A cysteine sits on a helix near the C-terminal end of the target, an ArsR family transcriptional regulator from Bacillota. Hydrophobic side chains lie beside it, with histidines and charged residues farther out. The starting design, a 63-residue minibinder, lays two helices against this surface.

Target sequence: MDTIKSNENFKCRYFRIQKDVVKKVRARLPSDDEFASLIELFKVFTDEIKLKIIYVLFDSEVCLCELSELLTINEDEVIRQLKELERLGVVKHKHKEDMACYYLANNHIQHILVEGCIHKSHTD

Starting design: SPNLTPKQQRGKNMAVDMLERMLGATKRKLKRAIENGDPEGEIRRLQAYVRQLEAKLAEVKAL

This is the structural model for those sequences.
């Protein structure tokens, strides 16, 4: 039995946590890669430009030229943002009269934002 | 509804606005699906989603 030489009650309690509980929880943890994938998706919601794009697309398809105009951001920057969002499965595009028009890939992204706003109404 | 701070009220208002936009877009899709004779399964899916959004919207408005 190891002797604890300092009066660090908080640290001592950590080592006395039931090891079967720790083992059970550890076995259920996702892999680092699964966490990294989830983190990459949630970074979308901390990026102002990406949030604005999602908000614009909430209820309509919007073509590239219109997105650039609405966001007051040059076309090259909007393309770069849209390519990243598409890579993450957040948006898709289709061609409409020789123009690329973008839309949200599914409803999950919308509901994440809705729940975030609801959360804010219950807290600060 | 309890007394929300201005910041909390803005969060609620934003959620309501988002849900209203989603509901409107879904209703337009449903109308077009019916007019186009889309598969009955897709029409039922859209109808169920309209009901889901309506219920959620009512819940959020009651906050």

Every structure and outcome here is computed, and none rests on a binding measurement. All mutations are in the binder. Each variant is made from and compared with the working design, the best so far, which is initially the starting design.

## Variant 1

Problem. Phenylalanine goes in place of Leu19, which packs from the first helix against the target's Val114. Would this hurt the binder's grip?

Solution. Yes, predicted binding weakens greatly, and the mutation is dropped. No reliable pose emerges, but a rigid ring may be too bulky for the space beside Val114.

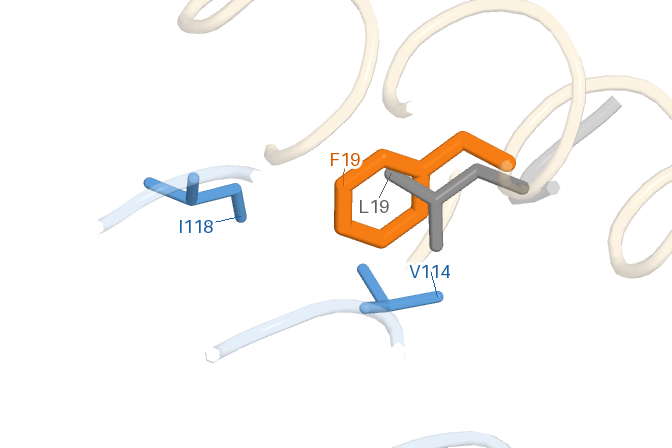
Phenylalanine in place of Leu19 near the target's Val114 and Ile118, with the old side chain gray, the new one orange and target residues blue. Here and below, any dashes link polar atoms that lie close in one sampled model; only those that persist from model to model count as bonds in the text.

## Variant 2

Problem. Met18, on the first helix, nestles among the target's Tyr55, Phe58, Leu113, Val114 and Cys117. Predict how isoleucine in its place affects complex formation.

Solution. Complex formation is predicted to be disfavoured, so Met18 stays. The binder's placement becomes uncertain. Isoleucine, shorter and branched near the backbone, probably cannot follow this hydrophobic surface as flexible methionine does.

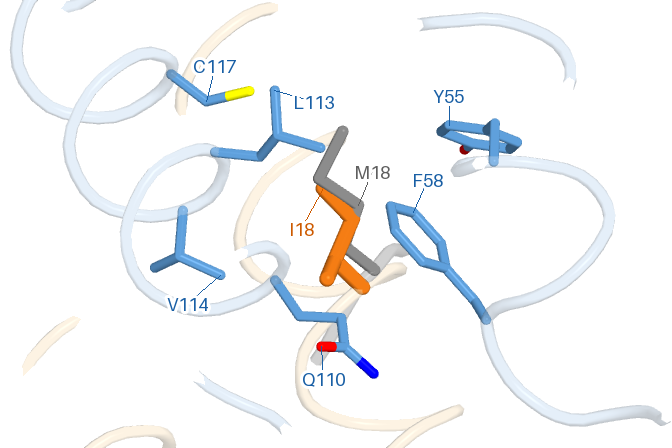
Isoleucine in place of Met18, with the target's Tyr55, Phe58, Leu113, Val114 and Cys117.

## Variant 3

Problem. This variant has valine in place of Met14, threonine in place of Asp17 and histidine in place of Tyr49. Met14 touches the target's Tyr55 and Cys117, and Asp17 hydrogen-bonds to Tyr55. Tyr49, on the second helix, rests on the target's Asn107 and hydrogen-bonds to His111. Which way does affinity shift?

Solution. Downward, by prediction, and all three are discarded. Without a dependable pose, blame cannot be assigned, though each replacement may fall short of its old partners.

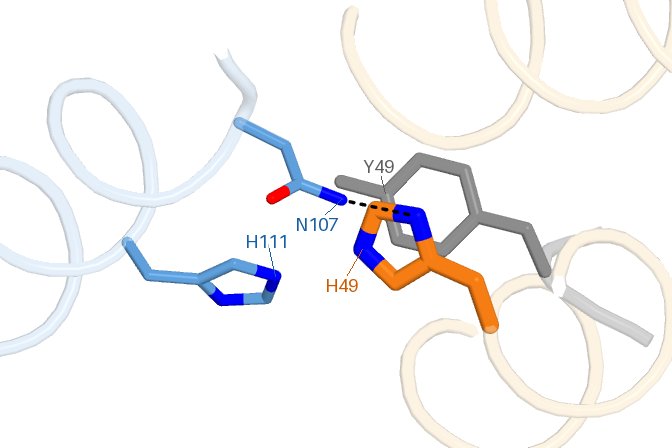
Histidine in place of Tyr49, with the target's Asn107 and His111.

## Variant 4

Problem. Leucine goes in place of Met22, which contacts the target's Phe58, Gln110 and His111, and arginine in place of Leu53, which grazes His111. Is this a weaker or stronger partner?

Solution. Much weaker, the prediction suggests, and neither is kept. The docking is unresolved. Leucine may fit poorly, or arginine may disturb the packing between the binder's helices.

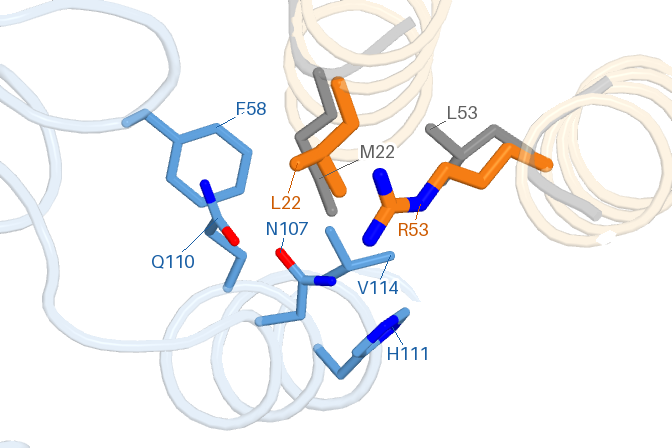
Leucine in place of Met22 and arginine in place of Leu53, near the target's Phe58, Gln110 and His111.

## Variant 5

Problem. The second helix takes lysine in place of Tyr49, the partner of the target's Asn107 and His111, and asparagine in place of Gln52, which brushes His111. Would the grip suffer?

Solution. Yes, binding is expected to weaken, and the working design stands. No trustworthy pose results. Losing tyrosine's ring and hydroxyl is a plausible cause, although asparagine may contribute.

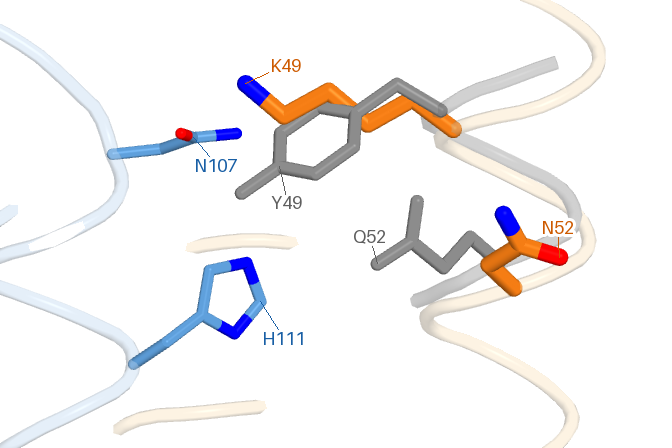
Lysine in place of Tyr49 and asparagine in place of Gln52, with the target's Asn107 and His111.

## Variant 6

Problem. Leu63, the binder's last residue, leans on the target's His122. Predict the effect of arginine in its place on complex formation.

Solution. Complex formation is predicted to be essentially unaffected, and Leu63 remains. Arginine keeps the packing and adds a hydrogen bond to His122. At a chain end, such a bond probably gains little over bonding to water.

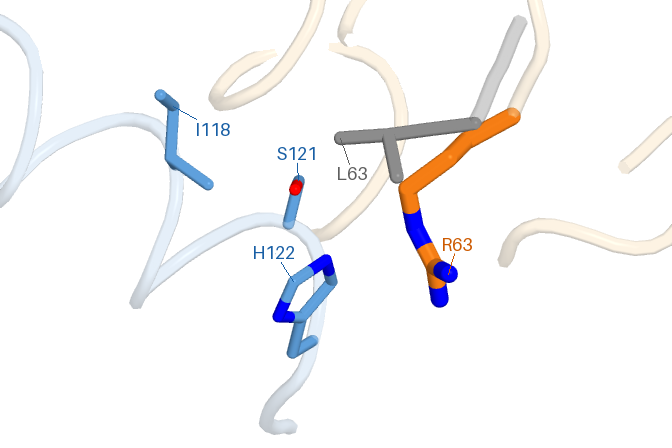
Arginine in place of Leu63, with the target's Ile118, Ser121 and His122.

## Variant 7

Problem. Histidine goes in place of Lys7, which lies against the target's Asp124, and phenylalanine in place of Met22, which meets Phe58, Gln110 and His111. In which direction does affinity move?

Solution. Downward; computed affinity drops, and the pair is set aside. With the pose in doubt, either a crowded ring at position 22 or the loss of positive charge near Asp124 could be responsible.

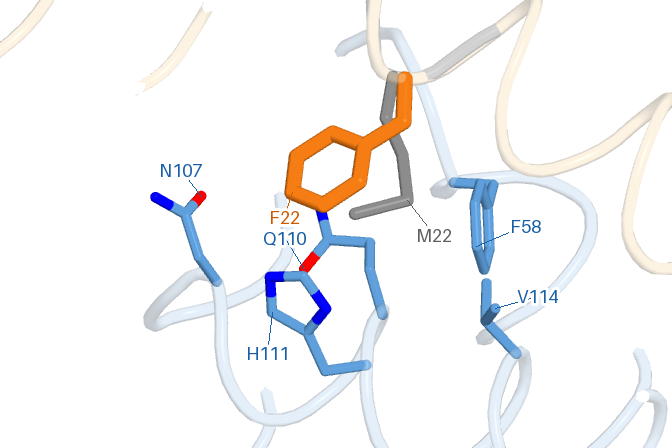
Phenylalanine in place of Met22, near the target's Phe58, Gln110 and His111.

## Variant 8

Problem. This variant has phenylalanine in place of Ala15, leucine in place of Arg28 and valine in place of Gln52. Ala15 skims the target's Val114, Cys117 and Ile118, Arg28 hydrogen-bonds to the backbone of its Asp59, and Gln52 brushes its His111. Is the partnership weaker or stronger?

Solution. Far weaker, as modelled, and nothing is retained. No convincing complex forms. Alanine may occupy a gap too tight for a ring, and leucine cannot supply arginine's hydrogen bond.

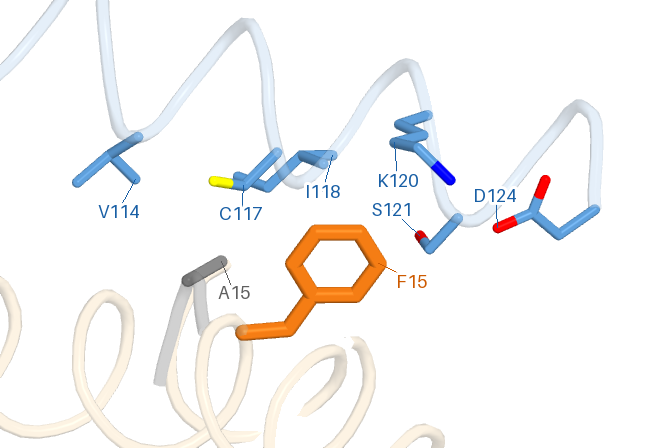
Phenylalanine in place of Ala15, facing the target's Val114, Cys117 and Ile118.

## Variant 9

Problem. The first helix takes leucine in place of Gln8, which touches the target's Ser121 and Thr123, and tyrosine in place of Asp17, which hydrogen-bonds to Tyr55. Would this loosen the binder's hold?

Solution. Yes, predicted binding weakens, and both are rejected. The pose is too uncertain to explain why, though either bulky hydrophobic replacement could sit badly among polar groups.

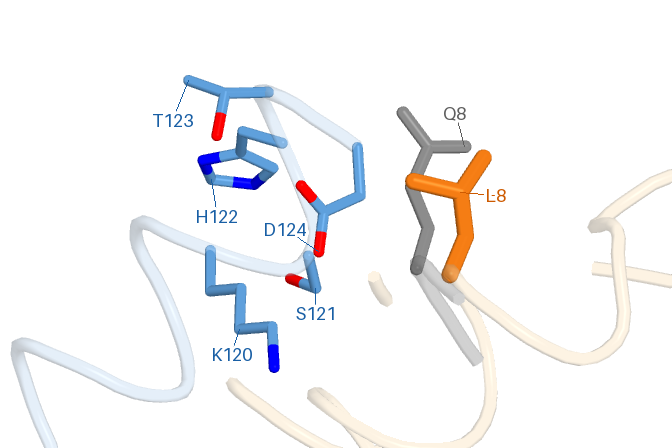
Leucine in place of Gln8, near the target's Ser121, Thr123 and Asp124.

## Variant 10

Problem. Glutamine goes in place of both Ala15, close to the target's Val114, Cys117 and Ile118, and Arg28, bonded to the backbone of Asp59. Predict the outcome for complex formation.

Solution. It is predicted to be strongly disfavoured, leaving the working design unchanged. Again there is no reliable pose. This variant and variant 8 both enlarge Ala15 and remove Arg28, so crowding and a lost hydrogen bond remain inseparable explanations.

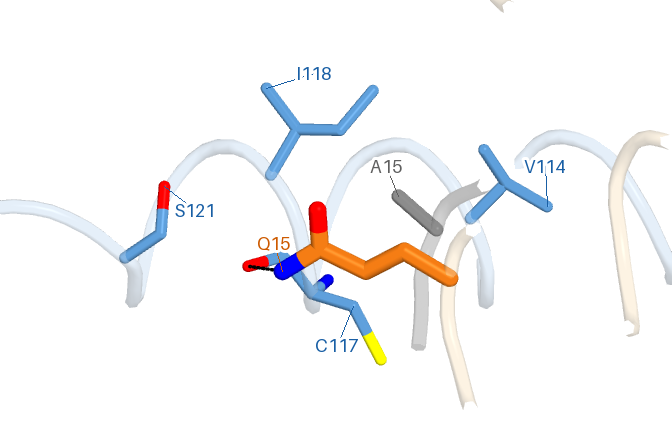
Glutamine in place of Ala15, with the target's Val114, Cys117, Ile118 and Ser121.

## Variant 11

Problem. Gly11, on the first helix, scarcely reaches the target's Cys117 and Ser121. Which way does phenylalanine in its place shift affinity?

Solution. Upward; predicted affinity rises, and this becomes the working design. The ring packs against the target's Cys117, Lys120 and Ser121. Nearby, the binder's Lys7 gains a salt bridge with Asp124, and Gln8 also contacts that aspartate. Phenylalanine probably fills space that glycine leaves empty, while steadying the helix.

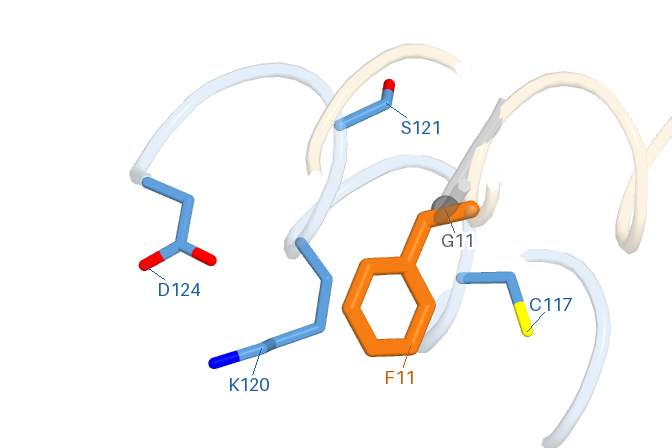
Phenylalanine in place of Gly11, with the target's Cys117, Lys120, Ser121 and Asp124.

## Variant 12

Problem. Methionine goes in place of Phe11, which covers the target's Cys117, Lys120 and Ser121, and phenylalanine in place of Met18, which sits among Tyr55, Phe58, Leu113, Val114 and Cys117. Does the swap make a weaker or stronger partner?

Solution. A much weaker one, by prediction, so it is not adopted. Both positions keep their partners, while the binder's Arg21 gains contact with Phe58 and Asp17 loses its hydrogen bond to Tyr55. These shifts hardly explain so large a fall; side-chain shape at either position may matter.

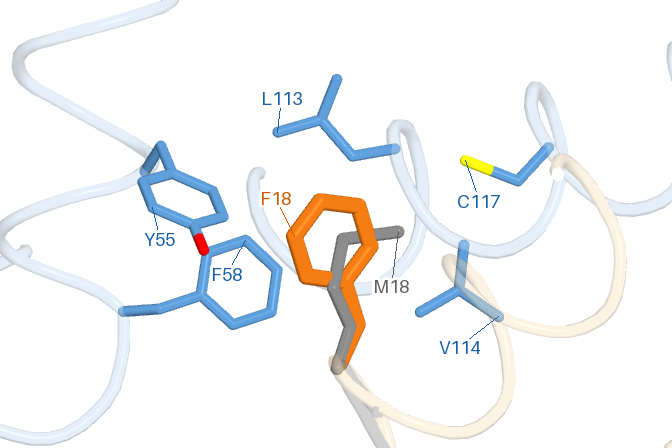
Phenylalanine in place of Met18, with the target's Tyr55, Phe58, Leu113, Val114 and Cys117.

## Variant 13

Problem. Arginine goes in place of Leu4, a loop residue grazing the target's Ser121, and alanine in place of Gln8, which contacts Ser121 and Asp124. Would this hurt the grip?

Solution. No, it is predicted to improve it, and both mutations join the working design. Arg4 hydrogen-bonds to the backbone of Ser121, and Ala8 keeps glutamine's partners. The binder's Thr5 now touches Asp124 and hydrogen-bonds to its backbone. The smaller alanine may let the target's tail approach while arginine secures it, but their contributions are not separated.

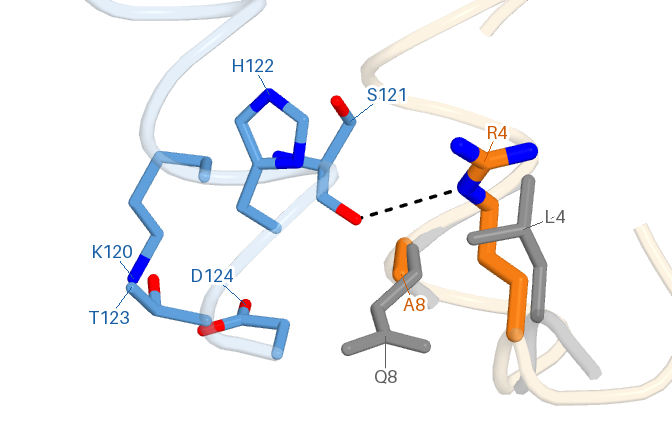
Arginine in place of Leu4 and alanine in place of Gln8, near the target's Ser121 and Asp124.

## Variant 14

Problem. This variant has lysine in place of Arg21, isoleucine in place of Met22 and glutamine in place of Leu63. Arg21 forms a salt bridge with the target's Asp59 and a hydrogen bond to the backbone of Tyr55. Met22 touches the target's Phe58, Gln110 and His111, and Leu63 its His122. Predict the effect on complex formation.

Solution. It is predicted to be favoured, and all three are carried forward. Lys21 merely packs on Asp59, Ile22 retains Phe58 and Gln110, and Gln63 adds a hydrogen bond to His122. The binder's Met18 loses contact with Tyr55, and Ala25 with Asp59. These contacts leave the gain unexplained, especially since a similar bond to His122 makes no evident difference in variant 6.

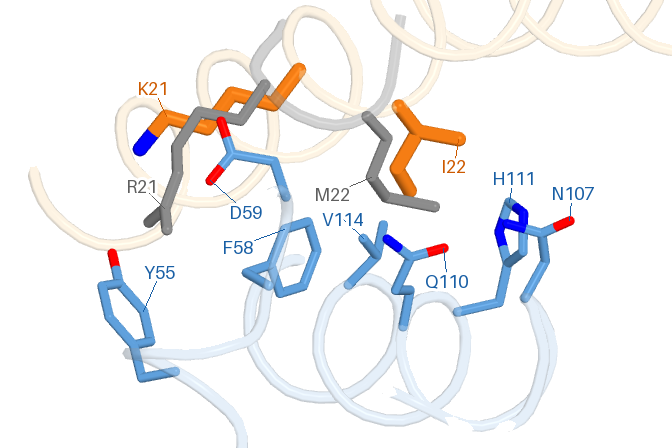
Lysine in place of Arg21 and isoleucine in place of Met22, near the target's Tyr55, Phe58, Asp59 and Gln110.

## Variant 15

Problem. Lys7 rests against the target's Asp124. Predict the direction in which arginine in its place shifts affinity.

Solution. Neither direction; predicted affinity is about the same, and Lys7 stays. Arginine also packs on Asp124, and the binder's Met18 regains Tyr55. Either long, positive side chain seems to suit this acidic neighbour.

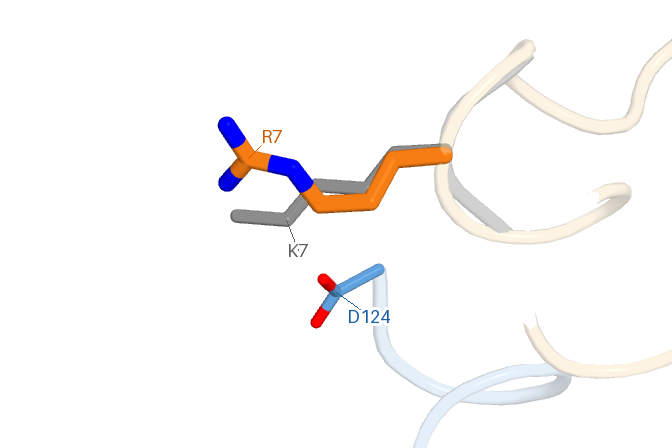
Arginine in place of Lys7, with the target's Asp124.

## Variant 16

Problem. Glutamate goes in place of Phe11, which lies over the target's Cys117, Lys120 and Ser121. Is the variant a weaker or stronger partner?

Solution. Far weaker, it appears from the prediction, so Phe11 is kept. Glutamate touches Lys120 and Ser121 but loses Cys117, and the binder's Lys7 comes near the like-charged Lys120. New contacts from the binder's Ala15 to Cys117 and Asp17 to Tyr55 do not compensate. The site probably needs hydrophobic cover more than an opposite charge for Lys120.

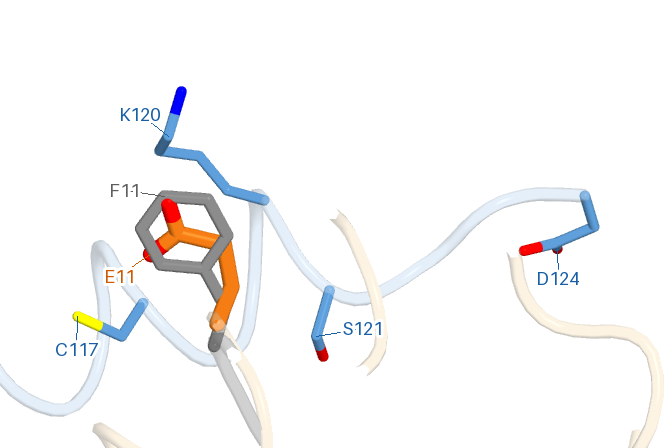
Glutamate in place of Phe11, with the target's Cys117, Lys120, Ser121 and Asp124.

## Variant 17

Problem. Ile22 packs against the target's Phe58 and Gln110. Would valine in its place hurt the grip?

Solution. Yes, predicted binding weakens sharply, and Ile22 remains. Valine has the same partners, and the binder's Met18 regains Tyr55, so the contacts do not account for the loss. Isoleucine's extra carbon may complete a snug fit.

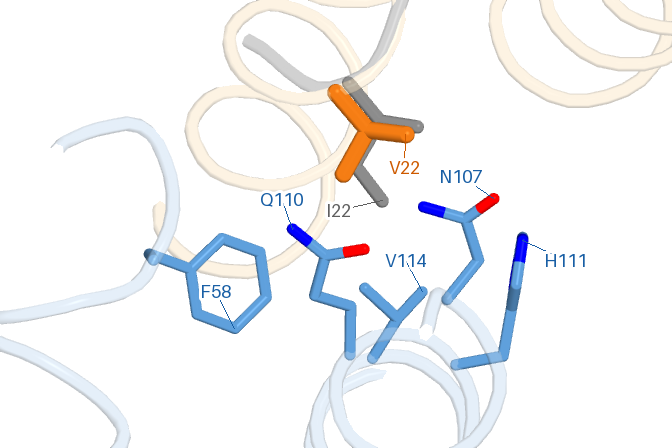
Valine in place of Ile22, near the target's Phe58 and Gln110.

## Variant 18

Problem. Leu19 lies against the target's Val114. Predict how glutamate in its place affects complex formation.

Solution. It is predicted to be disfavoured, and Leu19 is retained. Glutamate only grazes Val114, although the binder's Ala15 gains Cys117 and Met18 gains Tyr55. Together with variant 1, this suggests that the position needs a hydrophobic side chain of moderate size.

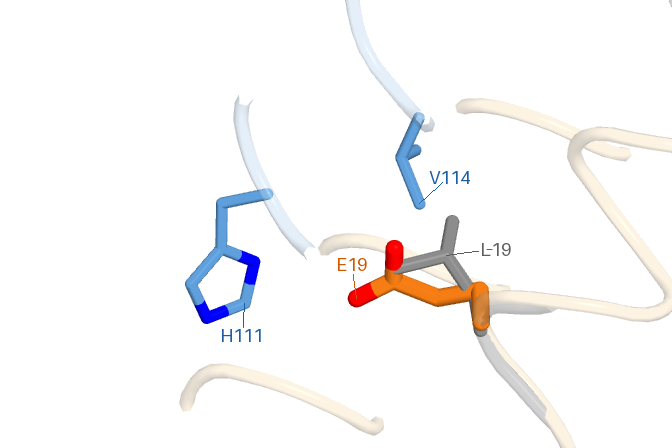
Glutamate in place of Leu19, with the target's His111 and Val114.

## Variant 19

Problem. Tyr49 rests on the target's Asn107 and hydrogen-bonds to His111. Which way does histidine in its place, with no other mutation, shift affinity?

Solution. Downward; modelled affinity drops, and Tyr49 stays. Histidine hardly reaches either partner, and added contacts from the binder's Met18 to Tyr55 and Lys21 to Phe58 do not make up for it. Tyrosine's long ring and hydroxyl probably span the gap best, which also fits variants 3 and 5.

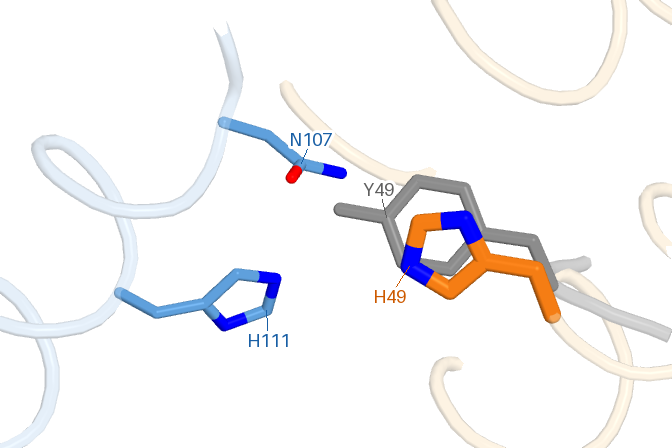
Histidine in place of Tyr49, with the target's Asn107 and His111.

## What the target wants

The best design is variant 14, which carries Arg4, Ala8, Phe11, Lys21, Ile22 and Gln63. It is predicted to bind far better than the starting design, with a confidently modelled interface.

Final design: SPNRTPKAQRFKNMAVDMLEKILGATKRKLKRAIENGDPEGEIRRLQAYVRQLEAKLAEVKAQ

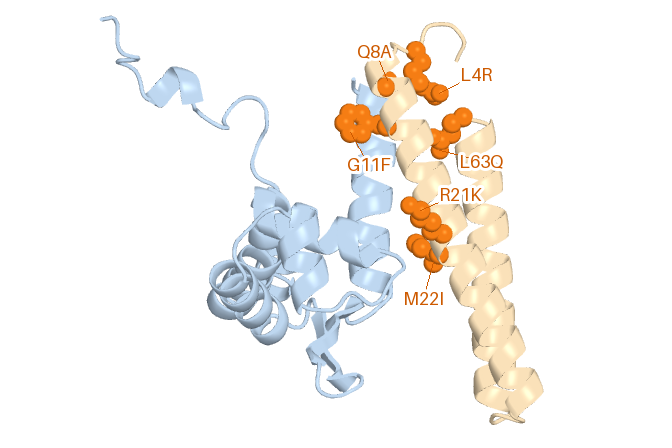
The final complex, with the target pale blue, the binder pale orange and side chains that differ from the start as orange spheres.

The predictions favor a closely fitted hydrophobic face on the binder's first helix: an aromatic ring at 11 over the target's Cys117, flexible methionine at 18 among Phe58, Leu113, Val114 and Cys117, leucine at 19 against Val114, and isoleucine at 22 against Phe58 and Gln110. Met14 adds cover over Tyr55 and Cys117. On the second helix, they favor tyrosine at 49 to reach the target's Asn107 and His111. The binder's Lys56 pairs with Glu115 and its Val60 packs on Ile118, though neither is varied.

At the edge, the predictions favor arginine at 4 together with alanine at 8, beside the target's Ser121 and Asp124. Position 7 accepts lysine or arginine, and position 63 tolerates polar or hydrophobic side chains.

They argue against glutamate at 11 or 19, phenylalanine at 19, isoleucine at 18, and shorter side chains such as valine at 22 or histidine at 49. Enlarging Ala15 while removing Arg28 also fares badly. Throughout, the predictions appear to favor a close fit over a longer list of contacts.